# A nanobody against the HicB antitoxin

The target is a bacterial HicB family antitoxin from a type II toxin-antitoxin system.

Target sequence: MTEAQRYPAHVFYSEEDEGFIAIAPDLPGCSAFGDTQEEAVGELRDAIVAWQMAARQAGNPVPEPSQPSSWARRAEMSSAK

Starting nanobody, numbered sequentially along the chain: EVQLLESGGGEVQPGGSLRLSCAASGFIFMYADMSWYRQAPGKQREWVSTIFSAGIIKYAESVKGRFTISRDNAKNTLYLQMSSLRAEDTAVYYCAKHLPSAGRIRPGRRLYWGQGTLVTVKP

Computed backbone of the complex, before any changes:
Amino acid sequence: MTEAQRYPAHVFYSEEDEGFIAIAPDLPGCSAFGDTQEEAVGELRDAIVAWQMAARQAGNPVPEPSQPSSWARRAEMSSAK
Amino acid sequence: EVQLLESGGGEVQPGGSLRLSCAASGFIFMYADMSWYRQAPGKQREWVSTIFSAGIIKYAESVKGRFTISRDNAKNTLYLQMSSLRAEDTAVYYCAKHLPSAGRIRPGRRLYWGQGTLVTVKP
């Protein structure tokens, strides 16, 4: 398994594209399309590699993958009122 | 719905410069691959340049070194800076949205088009 697989992926259906978009929220703009959820996630691995290469060539930092519970912790803080 | 509105076209002398803009709405701009195409009178629409959501940029050989594609994700705007313009660059220029991919345009996939903006390079 590759470093790319350690980035959390979010997958959603796009009505306008009539298929699935997978994104890596840790890498701004990193996304891919597939006719199925599985295809979209598979394509996202290549998009992560491309994003990292483009960032390194530009001298930009490559963010580390988020911890699995980071979004859950953030949601808990928002509802604590 | 996807909406793309080009602007910035006009008349220019050979060797001149223009900057085209494409205002985008109806989708999450930062996750889309974006392109410029052009169509000269009586010719087929041809690809000019693509900027991928993952950051890769590609150009048609005929425009390399003269055209620069860029995007501003905060403004939902795509740009094409054209320089060293030639008569052969005269065309209607179209903004296009692709389904996102890892640095390649997949044949047979849906494209979304703007209305176009006319660029005329005087003889």

All structures and binding effects here are computed predictions that await experimental testing.

## CDR1 and the target's strands

Problem: In step 1, does the binder attach better after the mutations Y31->M/P100->I?

Solution: No, it is predicted to attach far less well, so the start remains the reference. There, binder Y31 rests against target I23, G29 and S31, with a backbone hydrogen bond to S31. Binder P100 meets target I21, S31, A32 and F33, pairing backbones with F33. The variant cannot be placed reliably, and neither mutation can be blamed alone.

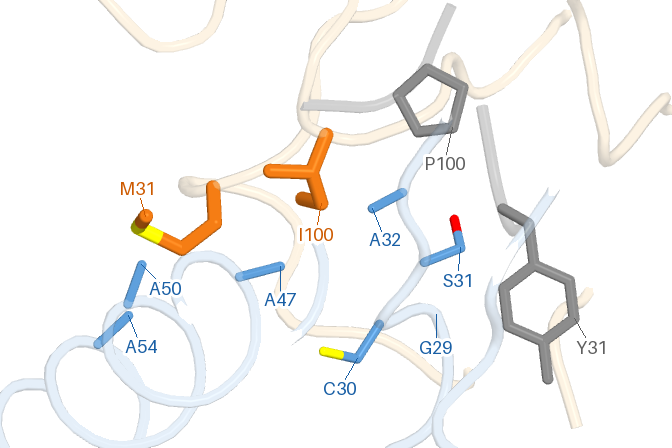
Y31->M/P100->I near target G29, S31 and A32, with old side chains gray, new ones orange and target residues blue. In every panel, a dashed line is a polar contact in that particular model; the text goes by what most predictions agree on, which may be fewer bonds.

Problem: In step 2, which binds more strongly, Y31->G or the reference?

Solution: The reference, by a wide predicted margin. The variant's pose is uncertain, but losing the ring that covers target I23, G29 and S31 is a likely cause.

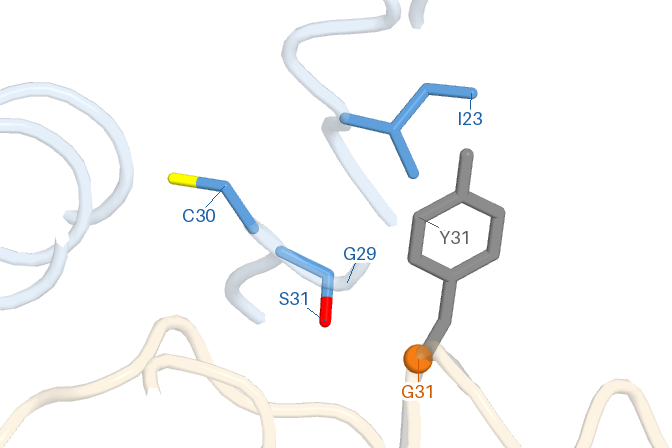
Y31->G laid onto the reference pose, beside target I23, G29 and S31.

Problem: In step 3, does Y31->N/R104->G compromise recognition of the target?

Solution: Yes, predicted recognition suffers badly. The binder gives up both its ring at 31 and the R104 salt bridge to target E43. No dependable pose emerges, though step 2 suggests that losing the ring could suffice.

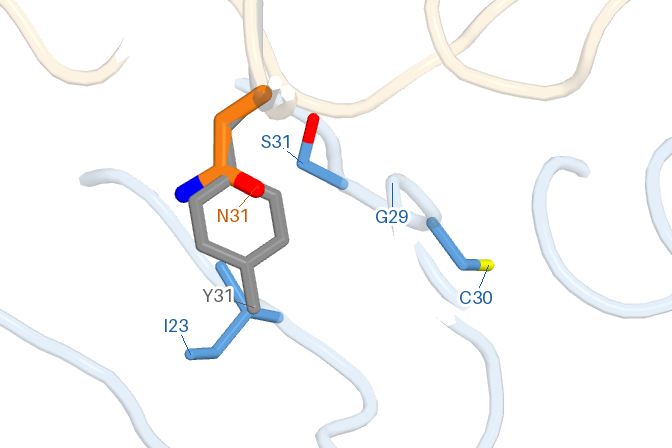
Y31->N laid onto the reference pose, beside target I23, G29 and S31.

## CDR2 and the other binding loops

Problem: In step 4, does A54->Q make the binder stickier?

Solution: No, it is computed to be about equally sticky and is not kept. Binder A54 touches target W51, and glutamine also reaches A50 on the same helix. Its polar end may offset the added contact in this greasy spot.

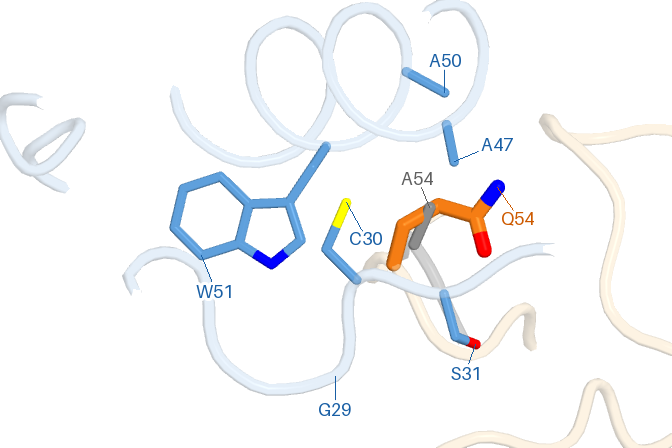
A54->Q beside target A50 and W51.

Problem: In step 5, does the binder attach better after M30->F?

Solution: No, predicted attachment is about as before, so M30 stays. Methionine lies against target P28, and phenylalanine adds neighbouring G29 without evident benefit.

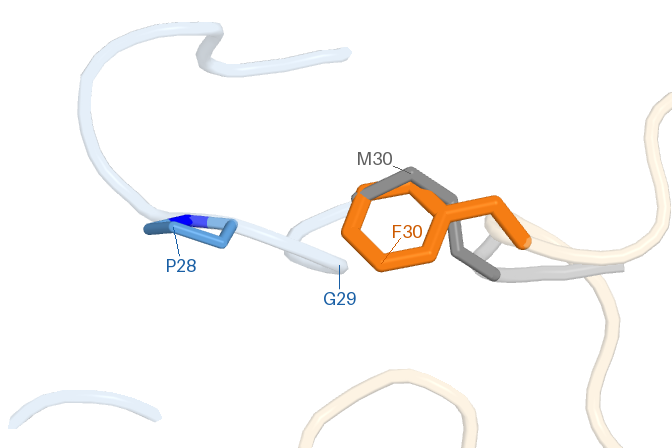
M30->F beside target P28 and G29.

Problem: In step 6, how does Y31->A/Y112->R rank against the reference?

Solution: The reference is predicted to bind more strongly. The ring at 31 goes again, along with binder Y112, which hydrogen-bonds to target D17 and the E16 backbone. Arginine might suit that acidic loop, but no trustworthy pose shows what it does.

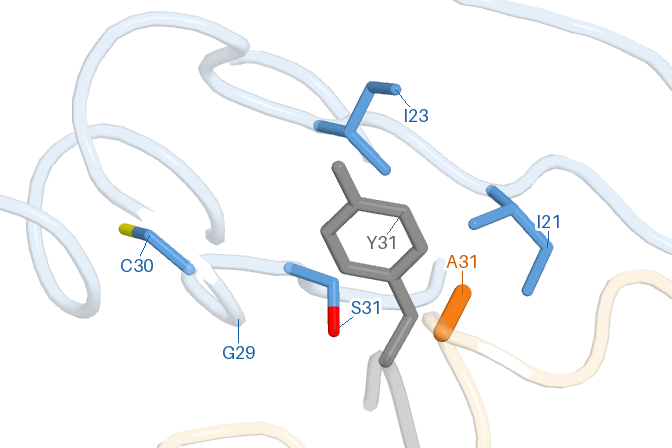
Y31->A near target I21, I23 and S31.

Problem: In step 7, does A54->V compromise recognition?

Solution: No, predicted recognition improves greatly, and this variant becomes the reference. Where alanine meets only target W51, valine nestles against C30, A47, A50 and W51. Its compact, branched side chain probably fills a hydrophobic hollow better than alanine or glutamine. The gain comes even though binder Y112 loses its hydrogen bond to target D17.

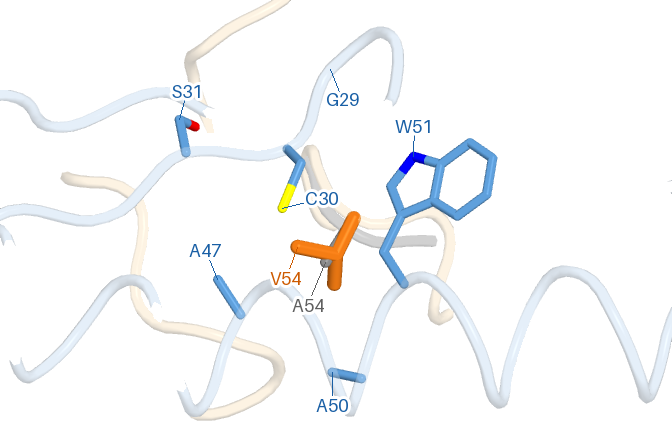
A54->V among target C30, A47, A50 and W51.

Problem: In step 8, does P100->M/R110->Y make the binder stickier?

Solution: No, it is predicted to be far less sticky. The mutations remove the proline seated on target I21 and S31 to F33, and the binder's R110 salt bridge to target E18. Either loss could matter, and the new contacts cannot be modelled with confidence.

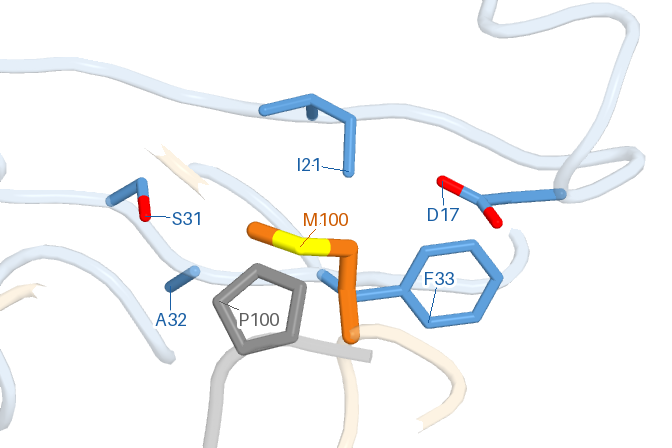
P100->M laid onto the reference pose, beside target I21, A32 and F33.

Problem: In step 9, does M30->I help the binder attach?

Solution: No, modelled attachment is about the same, and the reference stands. Like phenylalanine, isoleucine keeps target P28 and adds G29, suggesting that various hydrophobic residues serve equally here.

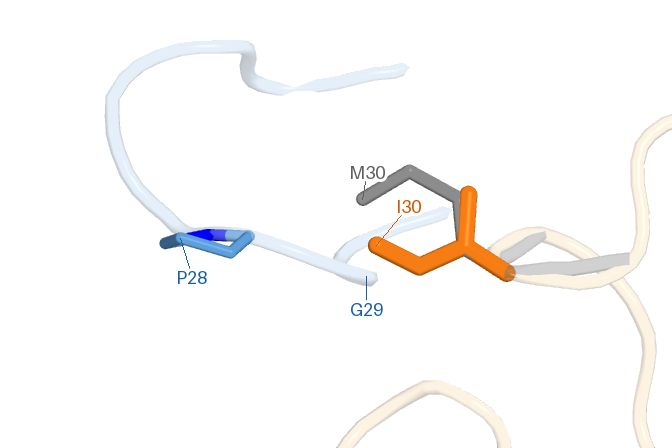
M30->I beside target P28 and G29.

Problem: In step 10, which binds more strongly, V54->Q/R110->N or the reference?

Solution: The reference is predicted to be far stronger. Binder Q54 gains a backbone hydrogen bond with target G29 but lets go of C30 and A47. Binder N110 trades the salt bridge with target E18 for a hydrogen bond to the D17 backbone. Steps 4 and 7 suggest that losing valine accounts for much of the drop.

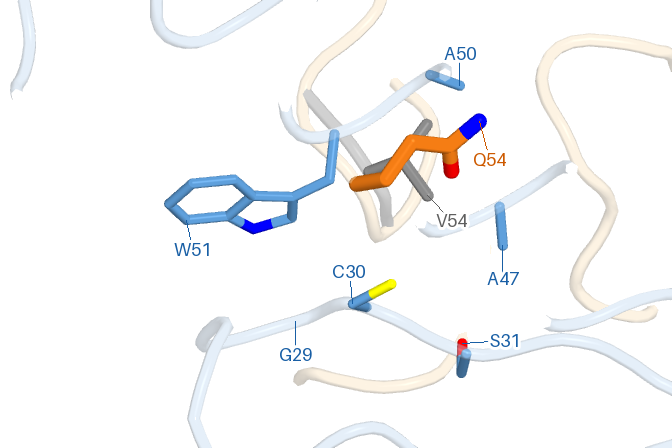
V54->Q near target G29, C30, A47, A50 and W51.

## CDR3, CDR1 and the target's acidic loop

Problem: In step 11, does R110->N/L111->A compromise recognition?

Solution: No, computed recognition improves, and both mutations enter the reference. Binder N110 only grazes target D17, giving up the bridge to E18, while binder position 111 makes no lasting contact before or after. Binder Y112 now leans on target E16, but the contacts do not clearly explain the gain or assign it to either mutation.

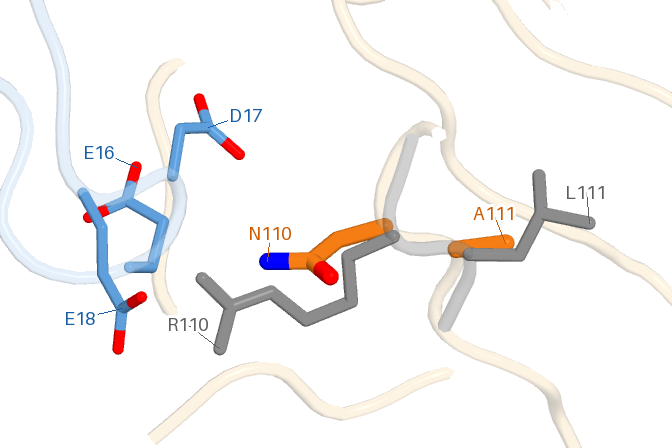
R110->N/L111->A near target E16, D17 and E18.

Problem: In step 12, does K97->N make the binder stickier?

Solution: No, it is expected to be much less sticky. Binder K97 forms a salt bridge with target D17, whereas the shorter, neutral asparagine finds no regular partner. Binder V2 and F27 also come away from target E16, and binder I28 from target F12, so the lysine may anchor this whole edge.

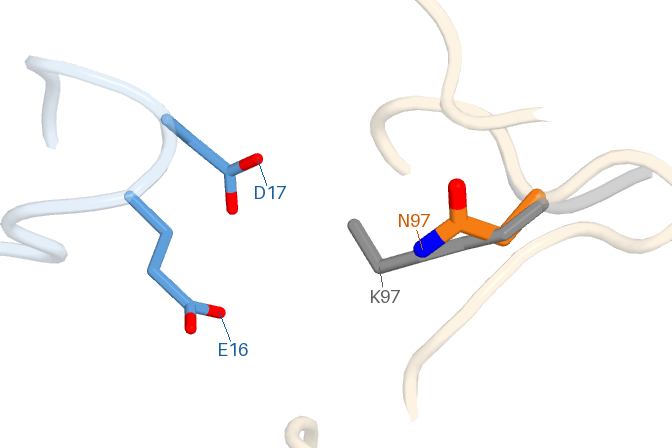
K97->N beside target E16 and D17.

Problem: In step 13, does the binder attach better after L99->P/N110->R?

Solution: Yes, it is predicted to attach better, and the pair is carried forward. Binder P99 touches target D17 and F33 as leucine does, perhaps stiffening the loop, and the restored R110 bridges to target E18. Further salt bridges join binder K97 to target E16, and binder R106 and R109 to target E39. Meanwhile, the binder loses M30's contact with target P28, Y31's backbone bond to target S31 and R104's bridge to target E43. The two mutations' shares are unknown.

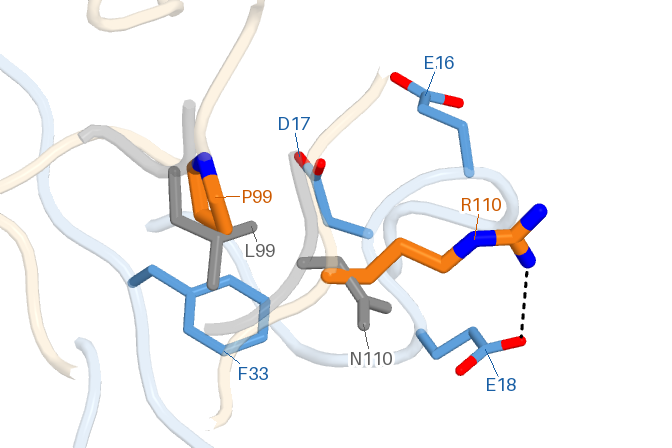
L99->P/N110->R near target D17, E18 and F33.

Problem: In step 14, how does Y31->F rank against the reference?

Solution: They look equivalent in predicted binding, so Y31 stays. Phenylalanine covers the same target I23, G29 and S31, and binder M30 regains target P28. The ring, more than the hydroxyl, appears to be what counts.

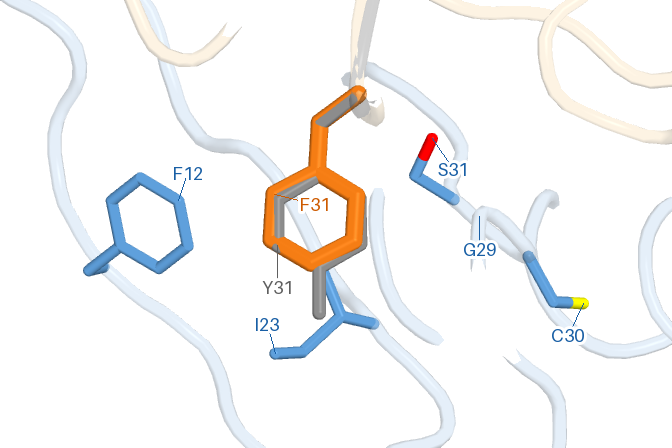
Y31->F beside target I23, G29 and S31.

Problem: In step 15, does K97->V compromise recognition?

Solution: Yes, modelled recognition falls sharply. Valine cannot replace the salt bridges to target E16 and D17. Binder F27 also loses target E16, and binder R106 and R109 lose target E39, although binder R104 picks up target D46. Together with step 12, this points to a need for a long, positive side chain.

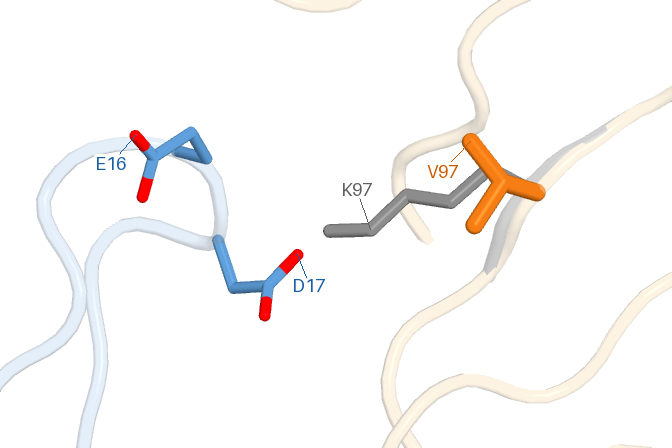
K97->V beside target E16 and D17.

## CDR3 across the target's strands and helices

Problem: In step 16, does P100->L/R106->N make the binder stickier?

Solution: No, it is predicted to be far less sticky. Binder L100 keeps target I21 and A32 but loses S31 and F33, including the backbone pairing. Binder N106 gives up the bridges to target E39 and E43. Poorer fit and lost charge may both contribute.

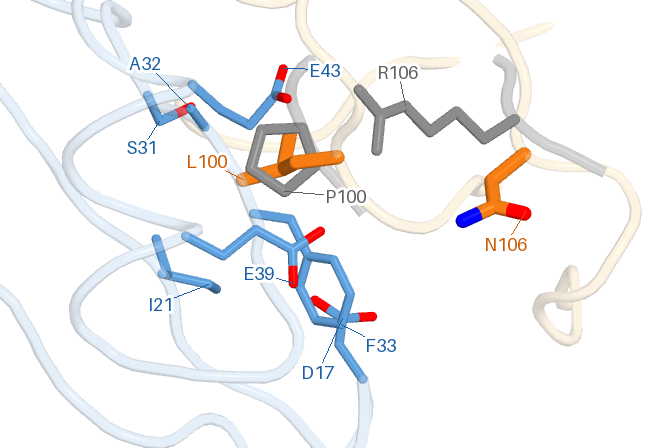
P100->L/R106->N near target I21, F33, E39 and E43.

Problem: In step 17, does the binder attach better after F27->R/R110->K?

Solution: No, it is computed to attach less well. Binder K110 still bridges to target E18, but binder R27 fails to keep phenylalanine's contact with target E16. The bridges from binder K97 to target D17 and binder R106 to target E39 also disappear. Extra positive charge near an acidic patch seems no guarantee of a gain.

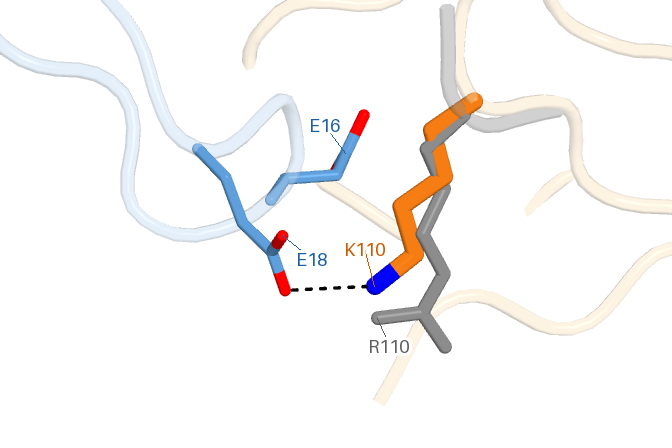
R110->K near target E16 and E18.

Problem: In step 18, which binds more strongly, V54->F/R109->D or the reference?

Solution: The prediction heavily favors the reference. Binder F54 touches target A50 and W51 but not C30 or A47, perhaps being too bulky for the hollow. Binder D109 loses target F33 and E39, whose charge may repel it, and binder R110 loses its bridge to target E18. Either mutation could drive the decline.

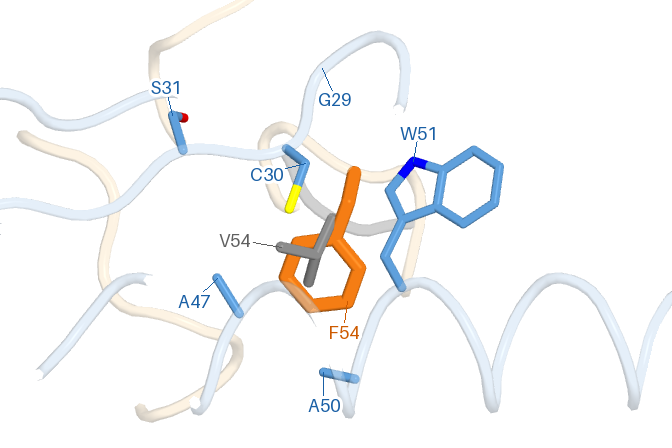
V54->F near target C30, A47, A50 and W51.

Problem: In step 19, does S101->G compromise recognition?

Solution: No, predicted recognition is essentially unaffected, and the reference is retained. Serine only brushes target S31 and A32, so glycine, which makes no persistent contact, probably has little to lose.

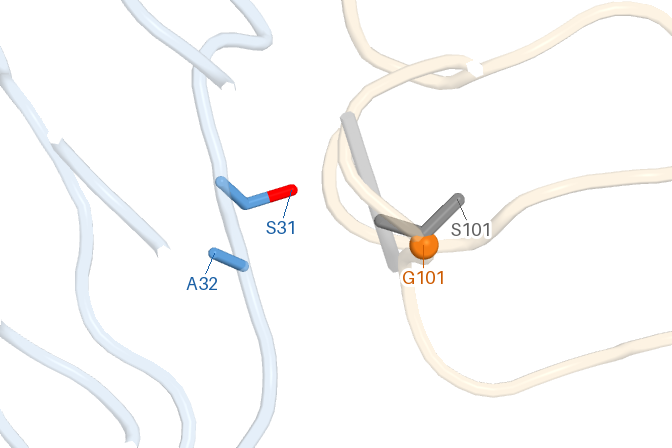
S101->G beside target S31 and A32.

## The whole interface

The best design overall is that of step 13, which differs from the start by A54->V/L99->P/L111->A. It is predicted to bind far better than the start, with a confidently modelled interface.

Final sequence: EVQLLESGGGEVQPGGSLRLSCAASGFIFMYADMSWYRQAPGKQREWVSTIFSVGIIKYAESVKGRFTISRDNAKNTLYLQMSSLRAEDTAVYYCAKHPPSAGRIRPGRRAYWGQGTLVTVKP

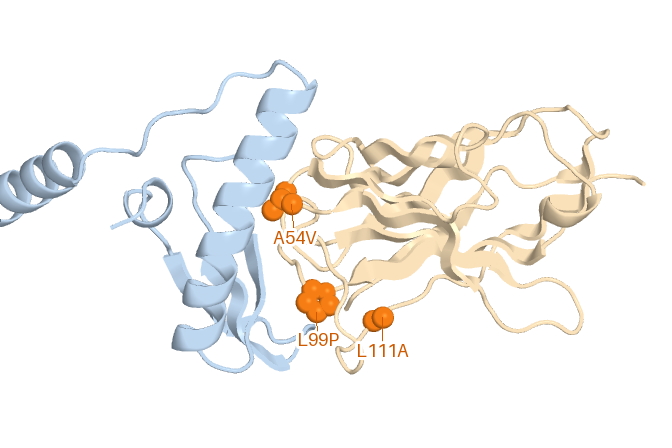
The final complex, with the target pale blue, the binder pale orange and side chains that differ from the start as orange spheres.

The predictions favor a closely fitted hydrophobic center. Binder position 54 does best with compact, branched valine against target C30, A47, A50 and W51. Binder position 31 calls for an aromatic ring, tyrosine or phenylalanine, over target I23, G29 and S31. Proline appears to suit binder position 100, pairing its backbone with target F33, although it is only ever replaced alongside another mutation.

Around that center, the predictions favor well-placed positive charges: most clearly binder K97 facing target E16 and D17, and probably binder R106 and R109 facing the target helix that carries E39 and E43. Binder P99, R110 and A111 belong to favorable combinations, with their separate contributions unresolved, while positions 30 and 101 tolerate the mutations tried. The changes to avoid are removing the ring at 31, neutralizing 97 and, on less direct evidence, putting a polar or bulky residue at 54, replacing P100 or F27, or taking the positive charge from 106 or 109.